The binder in this study covers a mixed surface on chloroplastic glutaredoxin-S16, a bifunctional monothiol glutaredoxin from Arabidopsis thaliana. A helix bearing a tryptophan and two lysines lies beside a largely nonpolar strand, and loops rich in polar and positively charged side chains border the site.

Target sequence: ASAVKSLTETELLPITEADSIPSASGVYAVYDKSDELQFVGISRNIAASVSAHLKSVPELCGSVKVGIVEEPDKAVLTQAWKLWIEEHIKVTGKVPPGNKSGNNTFVKQTPRKKSDIRLTPGRHVELTVPLEELIDRLVKESKVVAFIKGSRSAPQCGFSQRVVGILESQGVDYETVDVLDDEYNHGLRETLKNYSNWPTFPQIFVKGELVGGCDILTSMYENGELANILN

Starting minibinder, 71 residues: SQDAAFDYAFGVFETGEEDEEFREEILARLSGEDRRAVREFERSVREEPDDEGNDALLNKVLIILYDLFSQ

Backbone model:
């Protein structure tokens, strides 16, 4: 069996030899210019991942160790990742700084255009919690949530279209949920009416609280109050 | 278990499909910020499975799950 070598047994490659870093899947470790381990990661293309880190955090990228897994199996990859991290913990007492929960230095991603939220995995999957709880979690975890008829890119009613237009004009990070999506949001329309005690759609929640529908959001937009509540 | 949580993350990473049973167990134990990170990972893989940023999201989720099950 082709086990990945330990961190100690793995050759440290200076970043100046970046061309020798393989475009293969596996586990990799990033060391700073003082030879301190900063991050252990898994990648489908180690060369690309290291290159991205060098571009985003060059001050932390002095050298790397790589452990190639040519026939990637999730068990092999996660075991190698865990073993490298645990080897470092054994020596230092803590995870590498880039692997500490809450530190996004090596896992930061540029925001991109969002799609609609799917509240459930689909009609063919039994829910283990009530749909009302899924709604509650979403509205409390997201700053702005709009439950609309149709998708973000193709609203199916004029009221939903206006709400999306207003929210886009504000430049805020917001989520949308298509209440007409029978596969992934089955039962949402009726459940949401009970949850919010509001009989119509769209429904807009800000910081976990129902603001109202299209008319109320439009009024807030037109009188300048919307930016204040979105802040 | 930790192994089951990693299997979940890789299952999403490979297929874009969610295991609702284990998903709910994980989500119930996470902070709101960490739940949001898992949701972003799931959505990104589903919508753009070949996106280079999905490796970063996978690593973020692995960090979260490792910490959760190491307590």
């Amino acid at each position: 069996a082709s086990a990945v070598k330990s961190l100690t047994e793995t050759e440290l490659l200076p970043i100046t030899e970046a061309d020798s870093i393989p475009s293969a899947s596996g586990v990799y470790a990033v060391y700073d210019k003082s030879d301190e381990l900063q991050f252990v990661g898994i990648s489908r293309n180690i060369a690309a991942s290291v290159s991205a880190h060098l571009k985003s955090v060059p001050e932390l990228c002095g050298s790397v160790k790589v452990g190639i897994v040519e026939e990637p199996d999730k068990a092999v990859l996660t075991q190698a990742w865990k073993l490298w991290i645990e080897e470092h913990i054994k020596v230092t007492g803590k995870v590498p700084p880039g692997n500490k929960s809450g530190n996004n230095t090596f896992v930061k991603q540029t925001p991109r255009k969002k799609s609609d939220i799917r509240l459930t995995p689909g009609r063919h999957v039994e829910l283990t919690v009530p749909l009302e709880e899924l709604i509650d979690r979403l509205v409390k975890e997201s700053k702005v949530v709009a439950f609309i008829k149709g998708s973000r890119s193709a609203p199916q009613c004029g009221f939903s279209q206006r709400v999306v237009g207003i929210l886009e004009s504000q430049g805020v990070d917001y989520e949308t949920v298509d209440v007409l999506d029978d596969e992934y949001n089955h039962g949402l329309r009726e459940t949401l009416k009970n949850y919010s005690n509001w009989p119509t759609f769209p429904q807009i929640f800000v910081k976990g609280e129902l603001v109202g529908g299209c008319d109320i959001l439009t009024s807030m937009y037109e009188n300048g109050e919307l930016a204040n509540i979105l802040n | 278990s930790q192994d089951a949580a990693f299997d979940y993350a890789f299952g999403v990473f490979e297929t874009g499909e969610e295991d609702e049973e284990f998903r709910e167990e994980i989500l119930a134990r996470l902070s709101g910020e960490d739940r949001r990170a898992v949701r972003e990972f799931e959505r990104s893989v589903r919508e753009e499975p070949d996106d280079e940023g999905n490796d970063a999201l996978l690593n973020k989720v692995l960090i979260i799950l490792y910490d959760l099950f190491s307590q």

Helix 1 of the binder rests on the target helix that carries K74, T78, W81 and K82. Helix 4 crosses the target strand around I42 and meets the loop holding V107 and Q109, while the binder loop just before it reaches target R44 and R112. All structures and outcomes here come from computation, not from measurement. Each design is compared with its parent, the best sequence so far, and substitutions always refer to the binder.

## Design 1: A28Q/L62F

What does A28Q/L62F do, given that A28 has no lasting contact and L62 sits against target I42 and W81? Computed binding stays about level, and the starting sequence remains the parent. F62 keeps both partners and adds target T78, but helix 1 gives up contacts with T78 and W81. The ring may simply redistribute the packing.

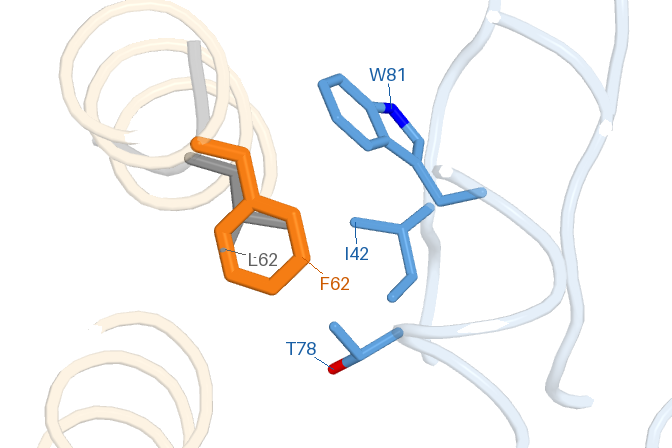
L62F beside target I42, T78 and W81, with the old side chain in gray, the new one in orange and target residues in blue. In every panel, a dashed line is a polar contact in that particular model; the discussion ignores those that don't recur across predictions.

## Design 2: F10I/E18I/G53D

Binder F10 lies across target I42, K74, L77 and T78, E18 is free of the target, and G53 grazes target Q109. How does F10I/E18I/G53D fare? It ties with the parent in the prediction and is set aside. The binder shifts, I10 keeps only K74 and T78, and D53 hydrogen-bonds to target T110, so gains may offset losses.

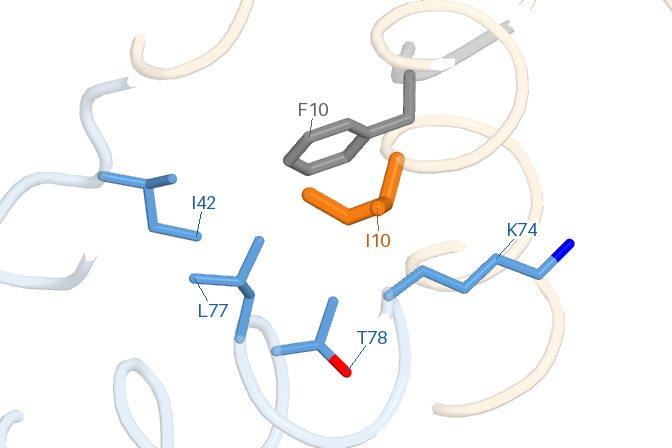
F10I with target I42, K74, L77 and T78.

## Design 3: E14Q/G53D/K60Y

Does E14Q/G53D/K60Y matter, when E14 and G53 only brush target K74 and Q109, respectively, and K60 leans on target V107? The score hardly moves, so the parent stays. Q14 settles against K74, the backbone of D53 hydrogen-bonds to Q109, and Y60 seems to do much the same job as the lysine.

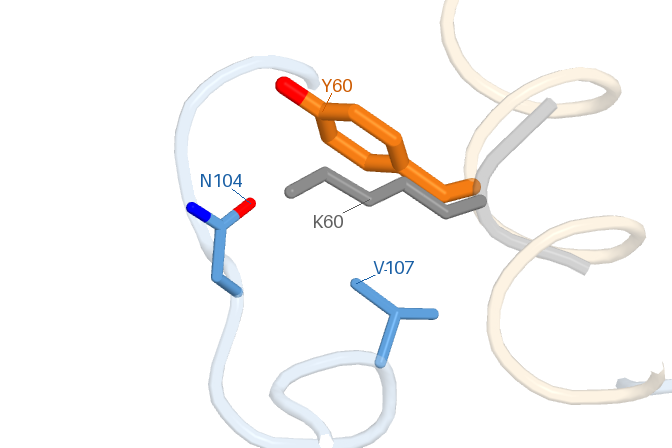
K60Y with target N104 and V107.

## Design 4: E48Q/D55L

On helix 4, D55 hydrogen-bonds to target S43 and the R44 backbone and forms a salt bridge with R44, while loop residue E48 skims target R112. What follows from E48Q/D55L? Predicted binding is about unchanged, and neither substitution is kept. L55 rests on S43, Q48 reaches target K113, and binder E14 now pairs with R44, perhaps compensating for the missing aspartate.

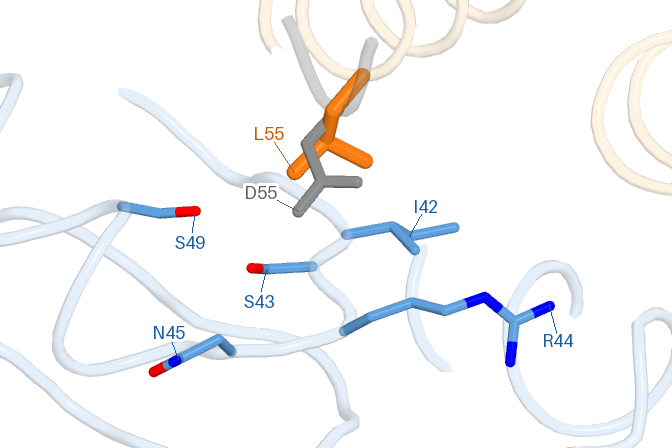
D55L with target I42, S43, R44, N45 and S49.

## Design 5: L27Y/P49E

What about L27Y/P49E, which changes a helix 2 leucine with no regular partner and a loop proline whose backbone hydrogen-bonds to target R44? Computed binding goes down, and the pair is dropped. E49 finds no partner, and nearby binder D51 loses its links to target R44 and R112. Proline restricts the backbone, so it may have held this loop in shape, although L27Y could also contribute.

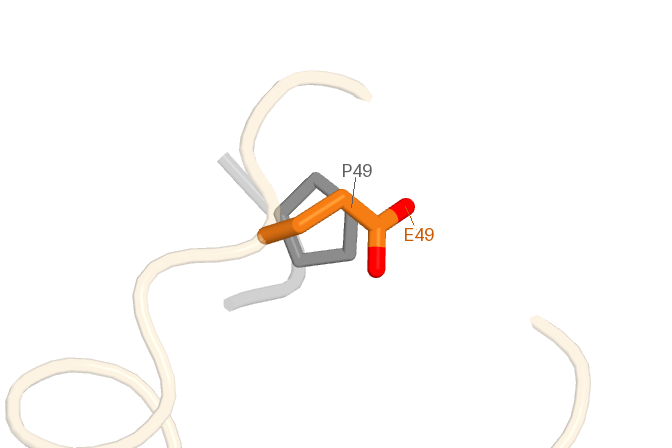
P49E, with no target residue near enough to draw.

## Design 6: F10I/E18P

How does F10I/E18P compare, again replacing the ring that spans target I42, K74, L77 and T78, along with a noncontacting loop residue? It is neither superior nor inferior by the score, and the parent stands. As before, the binder moves and I10 touches just K74 and T78, suggesting that position 10 can do without an aromatic ring.

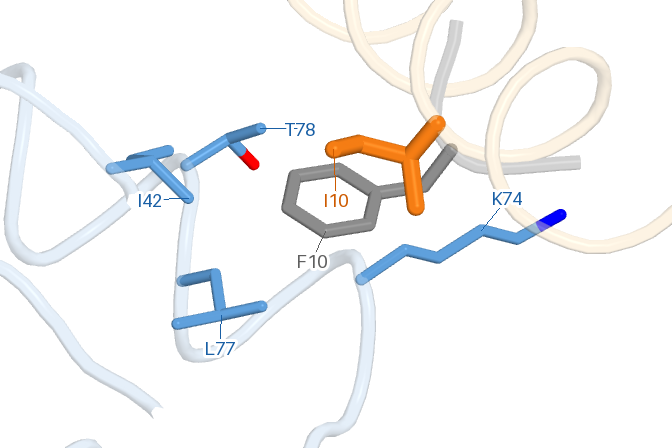
F10I among target I42, K74, L77 and T78.

## Design 7: S44L/L57I/K60Y

Binder S44 hydrogen-bonds to target R112, while L57 and K60 lie against target Q109 and V107. Where does S44L/L57I/K60Y land? It comes out about even in the prediction and is not adopted. In a shifted pose, L44 loses R112 and I57 draws back from Q109, but Y60 covers both V107 and Q109, possibly making up the difference.

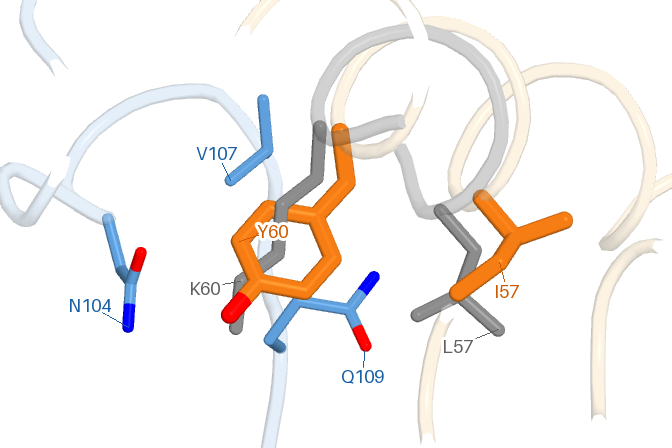
K60Y and L57I with target N104, V107 and Q109.

## Design 8: E21H/R43Q/S44Y

On helix 3, R43 touches target K114 despite their like charges, bonds to the S115 backbone and forms a salt bridge with E175. Its neighbor S44 bonds to target R112, and E21 has no partner. What is the effect of E21H/R43Q/S44Y? The set is predicted to destabilize the complex and is discarded. The binder repositions, with Q43 on target D173 and Y44 against R112, and binder D51 loses its salt bridge to R112. The missing charge pairs are a plausible cause.

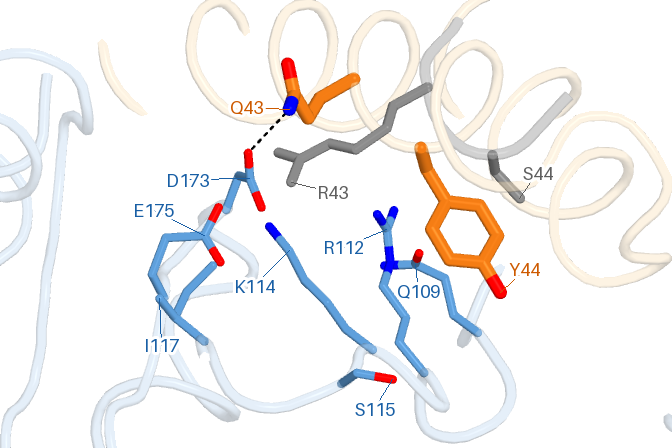
R43Q and S44Y with target residues including R112, K114, S115, D173 and E175.

## Design 9: E48D/G53W/L68A

What happens with E48D/G53W/L68A, where E48 and G53 lightly touch target R112 and Q109 and L68 makes no lasting contact? Computed binding holds steady, leaving the parent in place. W53 spreads over target Q109, T110 and R112, so there is room for bulk here. Binder F6 and F10 lose some packing, however, which may cancel any benefit.

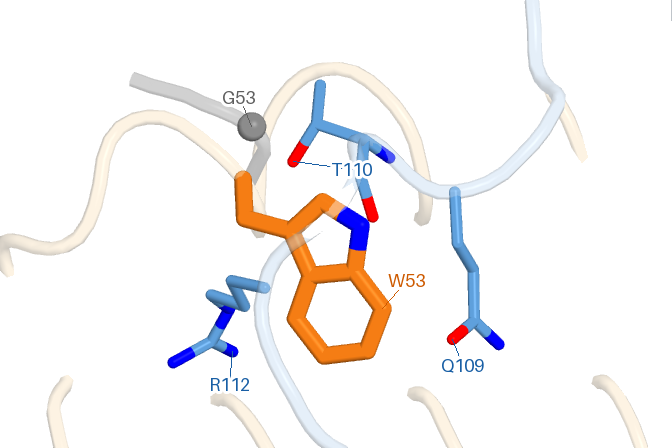
G53W with target Q109, T110 and R112.

## Design 10: E25A/D67L

Near the end of helix 4, D67 rests on target S101, while E25 in helix 2 has no partner. How does the complex respond to E25A/D67L? This design comes out behind in the prediction and is rejected. L67 only grazes target V95, the pose changes, and binder F6 leaves target T78 and W81. A polar residue may suit the spot beside S101 better, though the two substitutions are not separated.

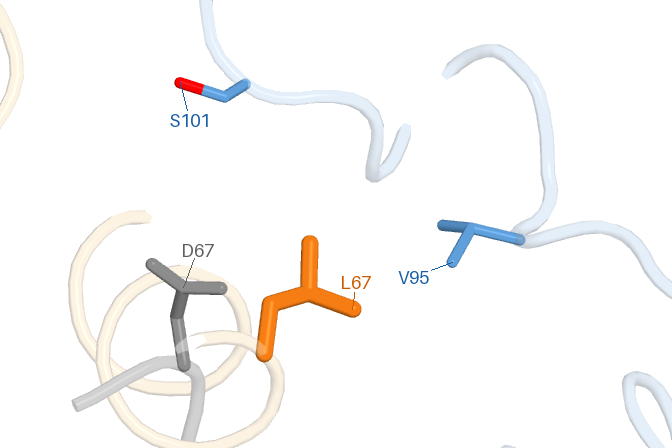
D67L with target V95 and S101.

## Design 11: E21D/R35N/R43Q

What does E21D/R35N/R43Q bring, changing two noncontacting residues and the arginine that engages target K114, S115 and E175? It is inferior by the score, so the parent continues. Q43 scarcely reaches S115, and helix 1 slides off target I42 and W81. Both designs containing R43Q fall behind, which casts suspicion on that substitution without isolating it.

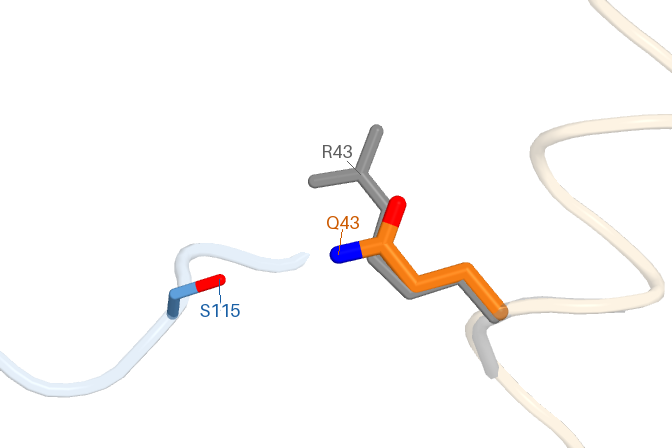
R43Q near target S115, with the old binder overlaid on the new pose.

## Design 12: F13L/E48D

Binder F13 lies against target R44, and E48 is just within reach of target R112. Does shortening both with F13L/E48D change anything? Computed binding goes up slightly, and this design becomes the parent. Neither new residue holds a contact. Elsewhere, binder D7 gains a salt bridge to target K82 while F10 loses target I42, and the contacts offer no clear explanation for the gain.

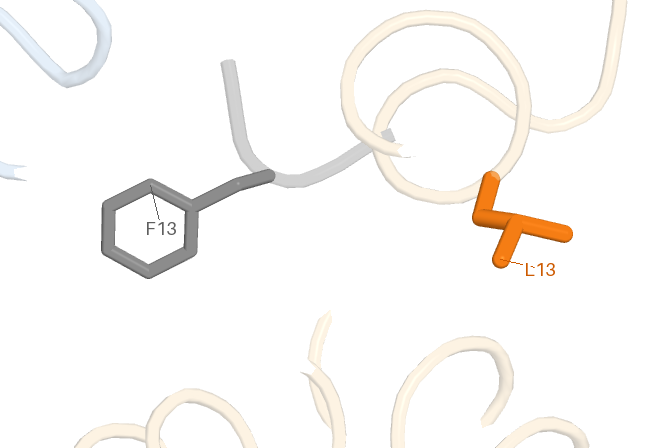
F13L, with the old binder overlaid on the new pose and no target residue close enough to show.

## Design 13: F10M/L13F/G53R

In this parent, F10 touches only target T78, L13 has no partner, and G53 brushes target Q109 and R112. What comes of F10M/L13F/G53R? The trio is predicted to stabilize the complex and is carried forward. M10 spans target K74 and T78, the restored F13 returns to target R44, and R53 lies along Q109 and R112. Packing by the long arginine may outweigh its repulsion from R112, but the credit cannot be divided among the three.

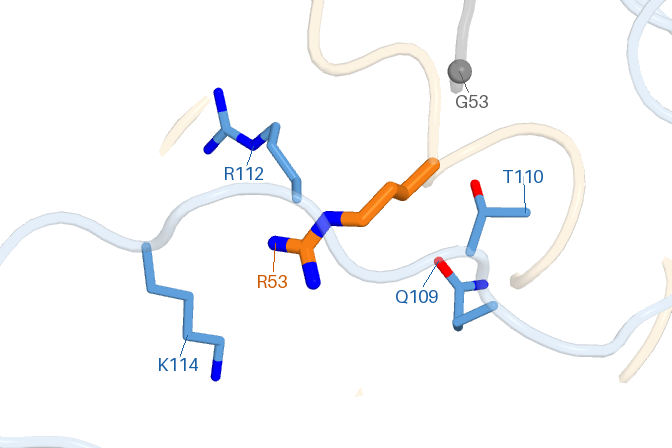
G53R with target Q109, T110, R112 and K114.

## Design 14: F6S/D51W

Binder F6 nestles among target T78, W81 and K82, while D51 makes a backbone hydrogen bond to target R44 and a salt bridge with R112. How does F6S/D51W turn out? Computed binding falls, and the parent is retained. S6 hydrogen-bonds to K82 but loses the packing, W51 holds nothing, and the binder shifts. Losing either the nonpolar contact or the loop's polar links could account for this.

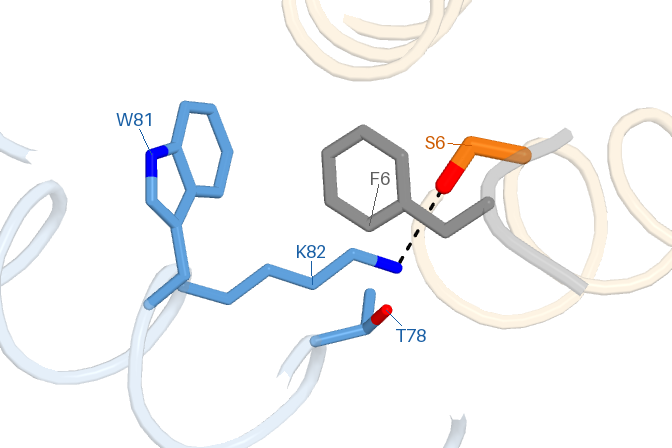
F6S with target T78, W81 and K82.

## Design 15: D48H/A56F

What do the two rings of D48H/A56F do, where D48 has no partner and A56 only skims target V107 and Q109? The design comes out slightly ahead in the prediction and takes over as parent. H48 rests on target R112, and F56 reaches target S49, A52 and H53 as well as Q109. Covering a patch that alanine is too short to reach probably helps, though H48 may share the credit.

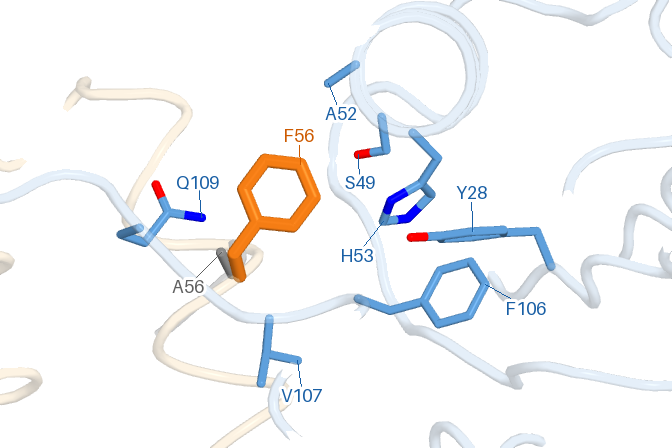
A56F with target residues including S49, A52, H53, V107 and Q109.

## Design 16: F6L/G11D/K60R

Binder F6 now sits on target T78 and W81, G11 grazes target K74, and K60 lies on target V107. Does F6L/G11D/K60R move the prediction? Not appreciably, and the parent stays. L6 and R60 keep their predecessors' partners, and D11 forms a salt bridge with K74. Leucine appears to be a workable nonpolar stand-in, although a small cost could be masked by the new charge pair.

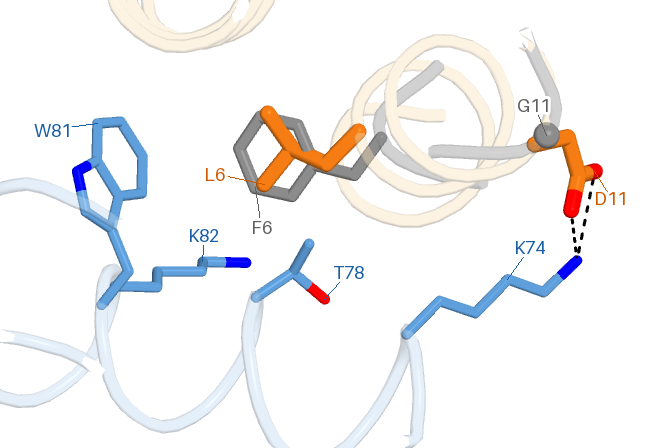
F6L and G11D with target K74, T78, W81 and K82.

## Design 17: F6N/F13Q

What if F6N/F13Q puts amides in place of two helix 1 rings, one on target T78 and W81 and the other on target R44? The result is inferior by the score and is not kept. Q13 still meets R44, but N6 touches only T78. Taken with the serine and leucine variants, this suggests that position 6 needs a nonpolar side chain able to reach W81.

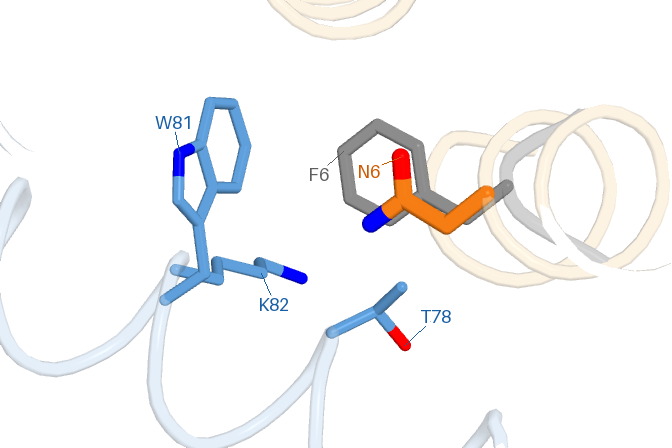
F6N with target T78, W81 and K82.

## Design 18: Q2M/G11D

In helix 1, Q2 hydrogen-bonds to target K82 and G11 makes glancing contact with target K74. How does Q2M/G11D perform? It is slightly superior by the score, and both substitutions are kept. M2 lies against K82, and D11 again forms a salt bridge with K74. Lysine offers both a hydrocarbon stem and a charged tip, so either new contact could be responsible.

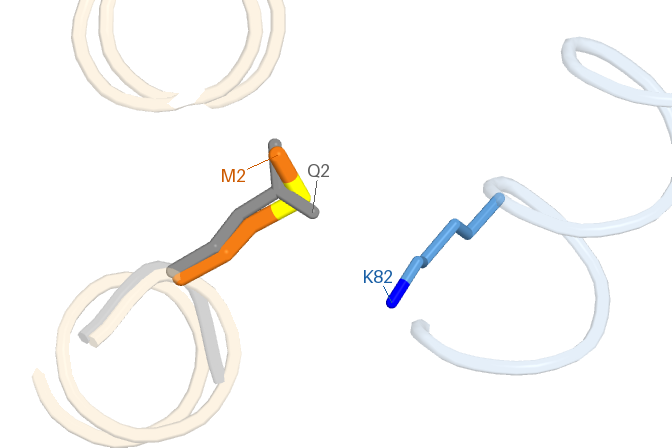
Q2M beside target K82, with the old binder overlaid on the new pose.

## What this target wants

Design 18 is the best overall, differing from the start by Q2M/F10M/G11D/E48H/G53R/A56F. It comes out far ahead of the starting binder in the prediction, and its interface is modelled with confidence.

Final sequence: SMDAAFDYAMDVFETGEEDEEFREEILARLSGEDRRAVREFERSVREHPDDERNDFLLNKVLIILYDLFSQ

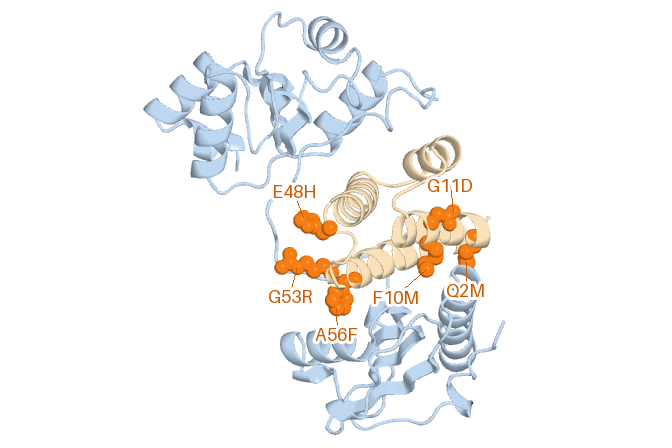
The whole final complex, with the target in pale blue, the binder in pale orange and side chains that differ from the start as orange spheres.

The predictions favor a nonpolar center around target I42, T78 and W81, supplied by binder F6, M10, L62 and Y66. Positions 6, 10 and 62 each accept more than one hydrophobic shape. Beside this center, acids at binder positions 3 and 11 pair with target K82 and K74, M2 adds packing on K82, and F13 covers target R44.

On helix 4, the favored design has an arginine at position 53 along target Q109 and R112 and an aromatic ring at 56 facing target S49, A52 and H53. Binder N59 and I63 also sit in the interface but, like Y66, are never varied. In the preceding loop, H48, P49 and D51 hold target R44 and R112 between them. Binder D55 also bonds to R44, though one design replaces it at no clear cost.

The predictions argue against small polar residues at binder position 6, against disturbing P49 or D51, and against leucine at 67. They also disfavor R43Q, even though R43 is not among the final contacts. Every substitution is tested alongside others, so each of these preferences remains an inference.